The target was a thioredoxin-like fold domain-containing protein from Helicobacter.

Target sequence: MPRTQSLLHIICAIALCGALGGCKDSEDSTLQANELDKKTYAGLEDVFLDTGVIETKGKYMLLVFGANGCTYCENLKSDIKAQPNLREKLGEHFSAYYINTSYSKLHTFRIGEGATLQEHSIPTRKLAEIYRIGPTPTLVFATKDGRTILTYPSYLPPKQFNALLDFIAQGSWQKANGDDRQIATMLQQHLQAL

Starting nanobody sequence: QVQLQESGGGLVQAGGSLRLSCAASGTTSGIIIAGWYRQAPGKEREFVATILSFGNTNYADSVKGRFTISRDNAKNTVYLQMNSLKPEDTAVYYCAVISLLDPGKYYWGQGTQVTVSS

The predicted pose of the binder on its target:
């Protein structure tokens, strides 16, 4: 019995699997997975780039890891849809990607600069493991050469999200000289002062 | 690390109320998500409620309107007010937090038993 994962099991009736049980882990056709992945950020294609190729394009990179059934993920997307200032700031200063961990696809991941530029084909699950994603949404900010600046493992309301974008884009984190704990402390102070 | 201690569980009749507390100690300055989860015998641990640094809350559908999560930042304590309790709310309730200082890791308490009799 064929089944899309989870959602049909919830309403169901019953399930079907191809090679073995666990339809939830069976990858759908590449076309179906790509279609479902794109639907995740429908209406935000002007903000979130196609995840087939993930690269900085000379900007800060933002990876937003989300999942199906994630209420806070939907809140974040709704906030961006509703607020032109957030969309403008994201488009101007960030190469932003929405990565739905509920679907598995291959991503071409390009990071580095000049002689250190590297390209890897990475499935979604492995990408989430590399960034050690726990809750959703999780926001990963990286430099123009792909080094992680900050991982924010939570939703932020629009005012705080806007301030976080400014904190990254204005370079405030550079004062920490690569000290991750200091970056986190500086950010918390920045957000509390709002 | 962060250490978590739950309290306030117990036996209560259906329709009754309980208030759970979760006291956080250790390196608490970075906590940005706190939540409650529960596990009934023979079942998987399930989400109950979360509260974020800026006050946003989220609830499982099964508890929405009956349970309220809140926190006191000065005391580093998270609360779960449980009203209109039902026998199906019987479970071990666990507190969990996530810190900005260790963003991929959940810190868990030991749990407190809630038993709702018919």
């Amino acid at each position: 019995m064929p089944r899309t994962q989870s959602l049909l099991h919830i309403i169901c009736a019953i399930a079907l699997c191809g090679a073995l049980g666990g339809c939830k882990d069976s990858e759908d056709s590449t076309l179906q997975a790509n279609e479902l992945d794109k639907k995740t950020y429908a209406g935000l294609e002007d903000v979130f780039l196609d995840t087939g190729v993930i690269e900085t394009k000379g900007k800060y990179m933002l990876l937003v890891f989300g999942a199906n059934g994630c209420t806070y993920c939907e809140n974040l997307k709704s906030d961006i849809k509703a607020q032109p200032n957030l969309r403008e700031k994201l488009g101007e200063h960030f190469s932003a990607y929405y990565i739905n961990t509920s679907y598995s696809k291959l991503h071409t991941f390009r990071i580095g600069e000049g002689a250190t530029l590297q390209e890897h084909s990475i499935p979604t699950r492995k990408l989430a493991e590399i960034y050690r994603i726990g809750p959703t949404p999780t926001l990963v900010f990286a430099t123009k050469d792909g080094r992680t600046i900050l991982t924010y493992p939570s939703y932020l309301p629009p005012k705080q999200f806007n301030a976080l974008l400014d904190f990254i884009a204005q370079g405030s984190w550079q004062k920490a000289n690569g000290d991750d704990r200091q970056i986190a402390t500086m950010l918390q102070q920045h957000l509390q002062a709002l | 690390q962060v250490q978590l201690q739950e309290s306030g569980g117990g036996l209560v009749q259906a329709g009754g109320s309980l208030r759970l507390s979760c006291a956080a100690s250790g390196t608490t300055s970075g906590i940005i998500i706190a939540g409650w989860y529960r596990q009934a015998p023979g079942k998987e641990r399930e989400f109950v409620a979360t509260i974020l640094s800026f006050g946003n809350t989220n609830y499982a559908d099964s508890v929405k309107g009956r349970f309220t999560i809140s926190r006191d930042n000065a005391k580093n304590t998270v609360y779960l007010q449980m009203n209109s309790l039902k026998p199906e709310d019987t479970a071990v309730y666990y507190c969990a937090v996530i810190s900005l200082l260790d963003p991929g890791k959940y810190y868990w308490g030991q749990g407190t038993q809630v038993t709702v009799s018919s």

All structures and effects on binding described here were computed by a model, not measured.

The first round tried Leu52Ile in the nanobody's CDR2, where the leucine lay against the target's Tyr72 and Tyr155. The variant ranked far lower than its parent, the starting design, and the model could not place it reliably. Isoleucine branches closer to the backbone than leucine does, and that shape may have fitted poorly against the two rings.

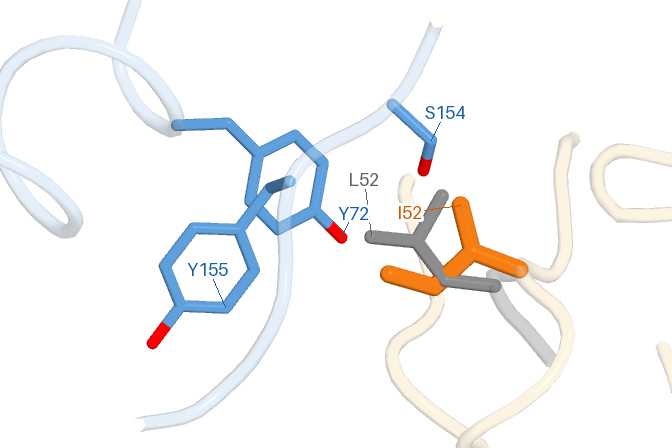
Leu52Ile, with the old side chain in gray, the new one in orange, and the target's Tyr72, Ser154 and Tyr155 in blue. Each close-up shows one of several predicted models, with close polar atoms joined by dashes; the text counts only contacts that most of the models share.

Next came Thr57Tyr, at a CDR2 position that only grazed the target's Tyr72. It was predicted to bind worse and was dropped. Tyr57 made a backbone hydrogen bond to Tyr72, the binder's Gly30 made one to the target's Gln188, and its Asp102 formed a salt bridge with the target's Arg132. However, the binder's Ser29, Thr50 and Asn56 lost their hydrogen bonds, so accommodating the ring probably cost more than it returned.

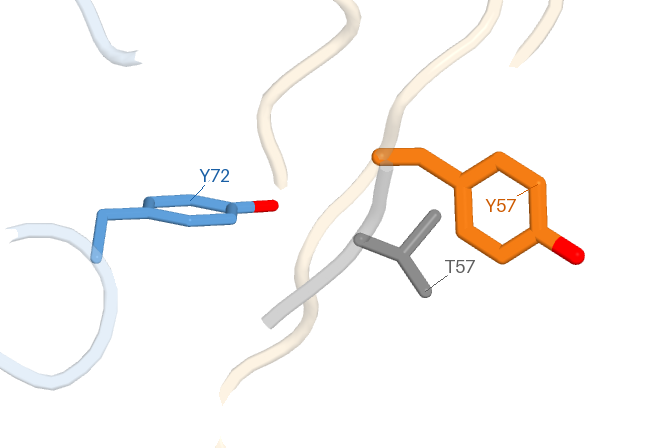
Thr57Tyr beside the target's Tyr72.

In round three, Ile32Val shortened a CDR1 side chain that rested on the target's Tyr152, Pro153 and Ser154. This design ranked higher and became the parent. Valine kept the same partners, although the binder's Tyr106 lost contact with the target's Pro135. No new contact explained the gain; perhaps the site was tight and suited one less carbon.

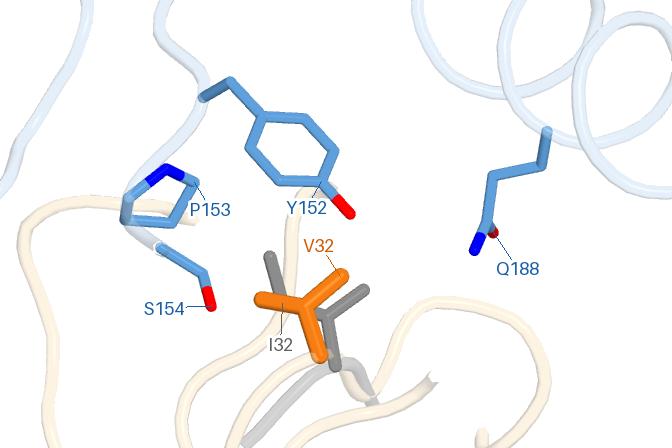
Ile32Val with the target's Tyr152, Pro153, Ser154 and Gln188.

Phe54Ser replaced a CDR2 ring that touched the target's Leu156, Pro157, Gln160 and Leu191. By the model, the variant was far less likely to bind. Serine reached only Pro157, the nanobody shifted, and its Val32, Thr50 and Leu52 lost contacts. A small polar side chain presumably could not cover this largely hydrophobic patch, so the phenylalanine stayed.

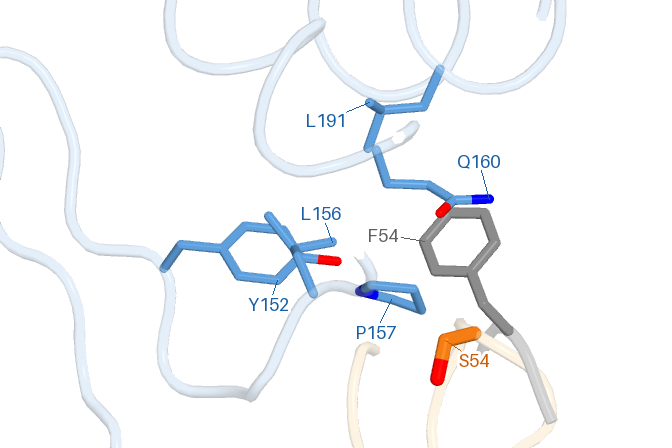
Phe54Ser among the target's Leu156, Pro157, Gln160 and Leu191.

Round five paired Phe54Tyr, on that same patch, with Pro103Phe in CDR3, where the proline sat against the target's Thr151 and Pro153. The pair ranked far lower and was set aside. With no trustworthy arrangement of the complex, there were no contacts to read. Either the added hydroxyl or the exchange of a compact, rigid proline for a bulky ring could have been responsible.

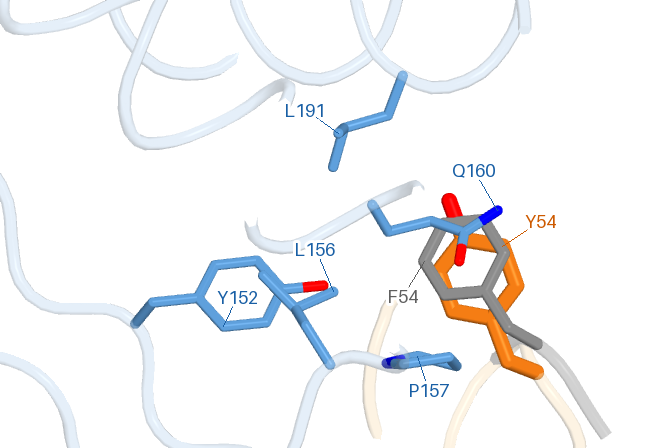
Phe54Tyr, one of the paired substitutions, with the target's Leu156, Pro157, Gln160 and Leu191.

Val32Phe put an aromatic ring where valine met the target's Tyr152, Pro153 and Ser154. Predicted binding was far worse, and the model settled on no convincing complex. Since valine had also outranked isoleucine, the simplest reading was that the site lacked room for a ring.

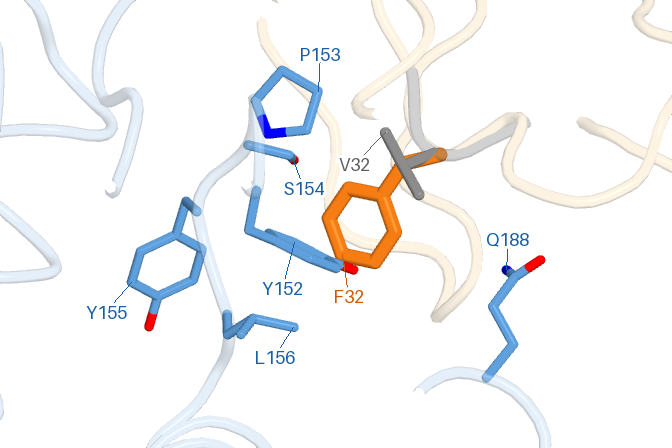
Val32Phe laid onto the parent's pose, near the target's Tyr152, Pro153 and Ser154.

Round seven tested Phe54Val, exchanging the ring on the target's Leu156, Pro157, Gln160 and Leu191 for a small hydrophobic side chain. It ranked far below the parent. The nanobody moved, bringing Val54 against the target's Lys126, and the binder's Thr50 and Asn56 lost their hold on the target's Tyr72. Hydrophobicity alone seemed insufficient here without the reach and flat face of a ring.

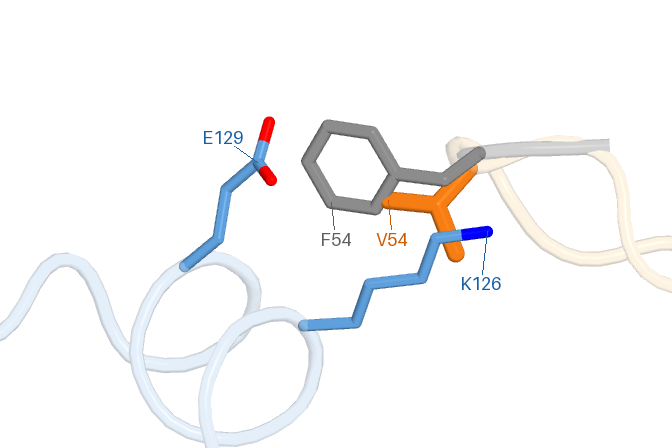
Phe54Val, with the parent laid onto the new pose, near the target's Lys126 and Glu129.

Phe54His was then combined with Thr57Val. In the parent, Phe54 covered its usual patch and Thr57 made a backbone hydrogen bond to the target's Tyr72. The model judged this variant far less likely to bind and could not position it with any certainty. Histidine is smaller and more polar than phenylalanine, which may have suited the patch badly, but its effect could not be separated from the valine's.

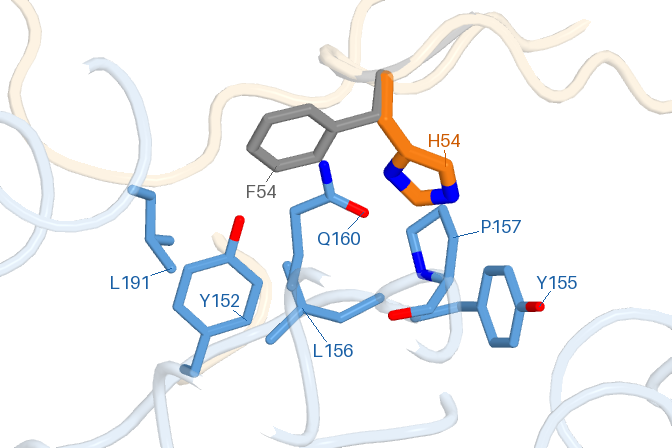
Phe54His laid onto the parent's pose, with the target's Leu156, Pro157, Gln160 and Leu191.

Round nine brought Gly30Leu in CDR1 together with Ser53Gln in CDR2. The glycine had only brushed the target's Gln188, and the serine had scarcely reached the target's Tyr152. The pair was predicted to bind better, and both were carried forward alongside Val32. Leu30 lay against the target's Ala184 and Gln188, while Gln53 hydrogen-bonded to Tyr152 and Gln188. Both longer side chains appeared to span gaps, though neither could be credited alone.

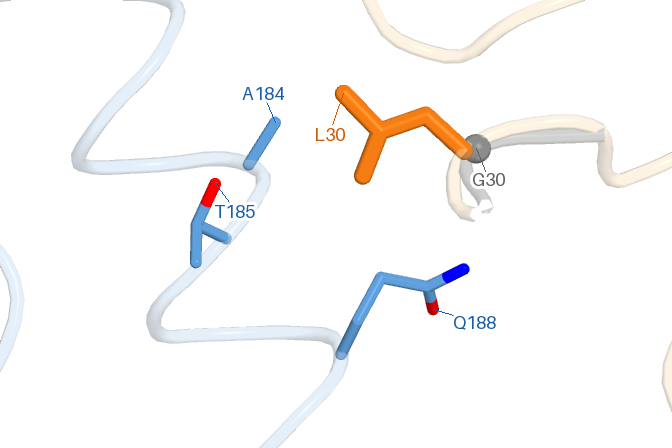
Gly30Leu facing the target's Ala184, Thr185 and Gln188.

Leu101Tyr altered a CDR3 residue that leaned on Arg181, in a target helix. The ranking was essentially unchanged, and leucine was retained. Tyrosine kept that contact, added the target's Ala184 and hydrogen-bonded to its Thr185. Meanwhile the binder's Ser29, Thr50 and Asn56 lost their hydrogen bonds, which may have cancelled the local gain.

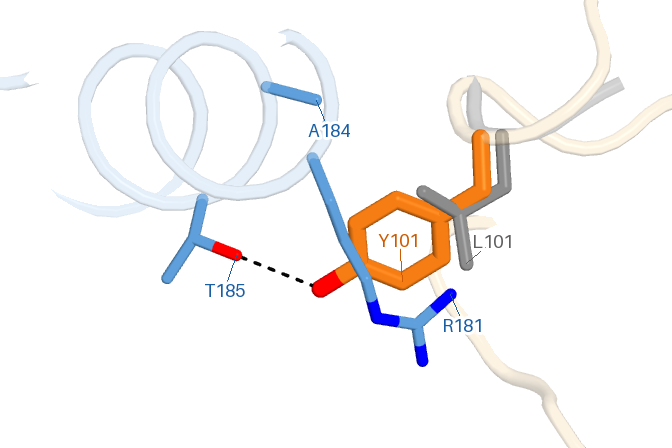
Leu101Tyr alongside the target's Arg181, Ala184 and Thr185.

Round eleven combined Phe54Leu, on the patch around the target's Pro157, with Leu101Met, against the target's Arg181. This design ranked far lower than the parent. Methionine still touched Arg181, whereas Leu54 held the target's Pro157 and Gln160 but missed Leu156 and Leu191. The binder's Thr50, Gln53 and Asn56 also lost contacts. The missing ring was the likelier cause, given the earlier serine and valine, although this round did not isolate it.

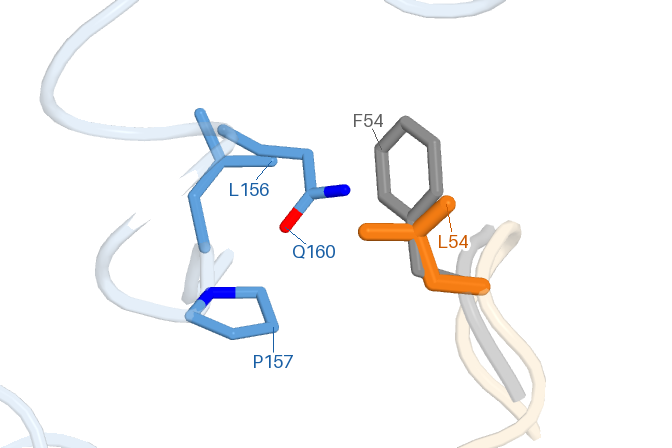
Phe54Leu, with the parent laid onto the new pose, beside the target's Leu156, Pro157 and Gln160.

Phe54Tyr was next tried alone, adding a hydroxyl to the ring that contacted the target's Leu156, Pro157, Gln160 and Leu191. It was predicted to bind about as well as the parent, which stayed in place. Tyrosine preserved all those contacts, and only the contact between the binder's Tyr106 and the target's Gly134 was lost. A six-membered aromatic ring therefore seemed to be what mattered. This also cast suspicion on Pro103Phe in round five, though the parent had changed since then.

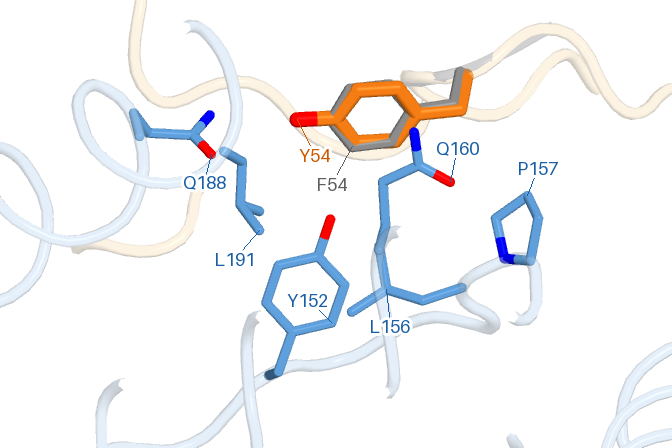
Phe54Tyr alone, with the target's Leu156, Pro157, Gln160 and Leu191.

Ser29Asn changed a CDR1 residue that made a backbone hydrogen bond to the target's Gln188. By the model, binding was about equally likely, and serine was kept. Asparagine only skimmed Gln188, while the binder's Thr50 lost its hydrogen bond to the target's Tyr72 and its Tyr106 left the target's Gly134. Those interactions apparently counted for little here.

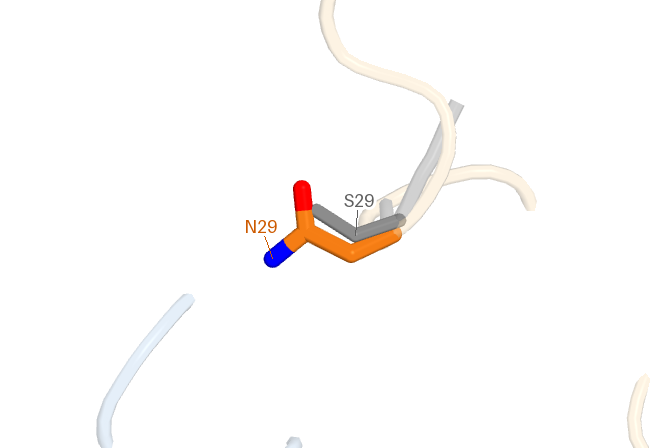
Ser29Asn, with no target residue near enough to be drawn.

In round fourteen, Ile98Val trimmed a CDR3 side chain lying against the target's Pro135 and Pro153. The variant ranked higher and took over as parent. Valine touched both prolines, and the binder's Tyr106 again lost the target's Gly134. The contacts did not account for the improvement, though a smaller residue may have sat more easily against the rigid proline rings.

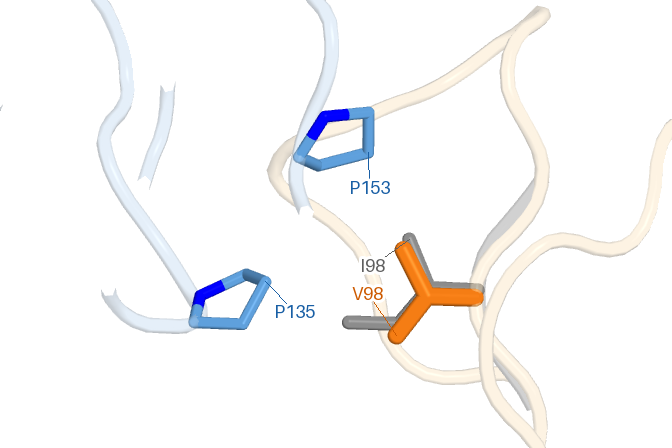
Ile98Val with the target's Pro135 and Pro153.

Val32Leu was then paired with Asn56Ile. The valine rested on the target's Tyr152, Pro153 and Ser154, while the asparagine, in CDR2, touched the target's Tyr155 and made a backbone hydrogen bond to its Tyr72. The combination was predicted to bind far worse and was discarded. Leu32 kept the same partners, Ile56 added side contacts with the target's Tyr72 and Pro157, and the binder's Tyr106 regained the target's Gly134. Yet the binder's Ser29 lost its bond to the target's Gln188, and its Phe54 slipped off the target's Leu156. Either substitution might have nudged the neighboring loops out of place.

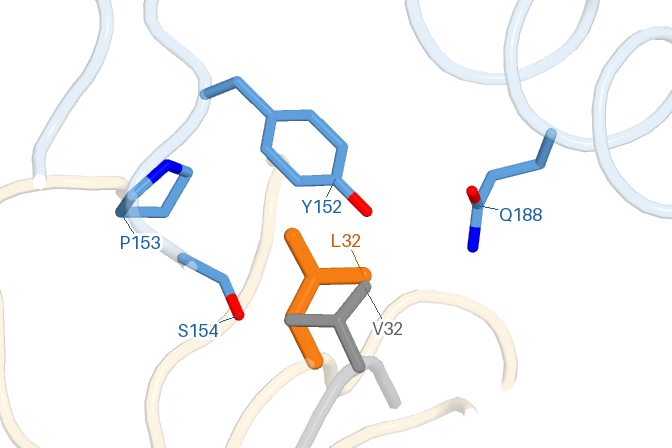
Val32Leu with the target's Tyr152, Pro153, Ser154 and Gln188.

The best design overall carried Gly30Leu, Ile32Val, Ser53Gln and Ile98Val. It ranked far higher than the starting nanobody, and its interface was predicted with confidence.

Final sequence: QVQLQESGGGLVQAGGSLRLSCAASGTTSLIVIAGWYRQAPGKEREFVATILQFGNTNYADSVKGRFTISRDNAKNTVYLQMNSLKPEDTAVYYCAVVSLLDPGKYYWGQGTQVTVSS

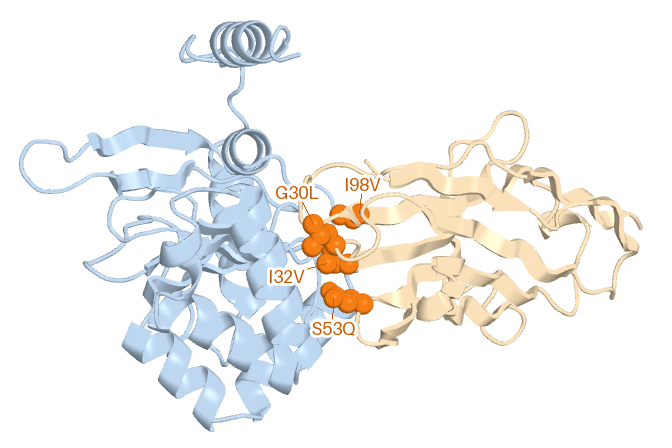
The whole final complex, with the target in pale blue, the binder in pale orange and the side chains that differ from the start as orange spheres.

Against this target, the predictions favored phenylalanine or tyrosine at binder position 54, covering the target's Leu156, Pro157, Gln160 and Leu191, and leucine at 52, against the target's Tyr72 and Tyr155. The binder's Thr50, Asn56 and Asn58 supplied hydrogen bonds to that same Tyr72. Compact valines were preferred at binder positions 32 and 98, around the target's Pro153. Longer side chains were favored as a pair at 30 and 53, with leucine on the helix bearing the target's Gln188 and glutamine bonding to it.

The changes to avoid, by the model, were small or non-aromatic residues at binder position 54, isoleucine at 52, bulky rings at 32 or 57, and probably phenylalanine in place of Pro103. Added contacts did not raise the ranking when they came at the expense of existing ones.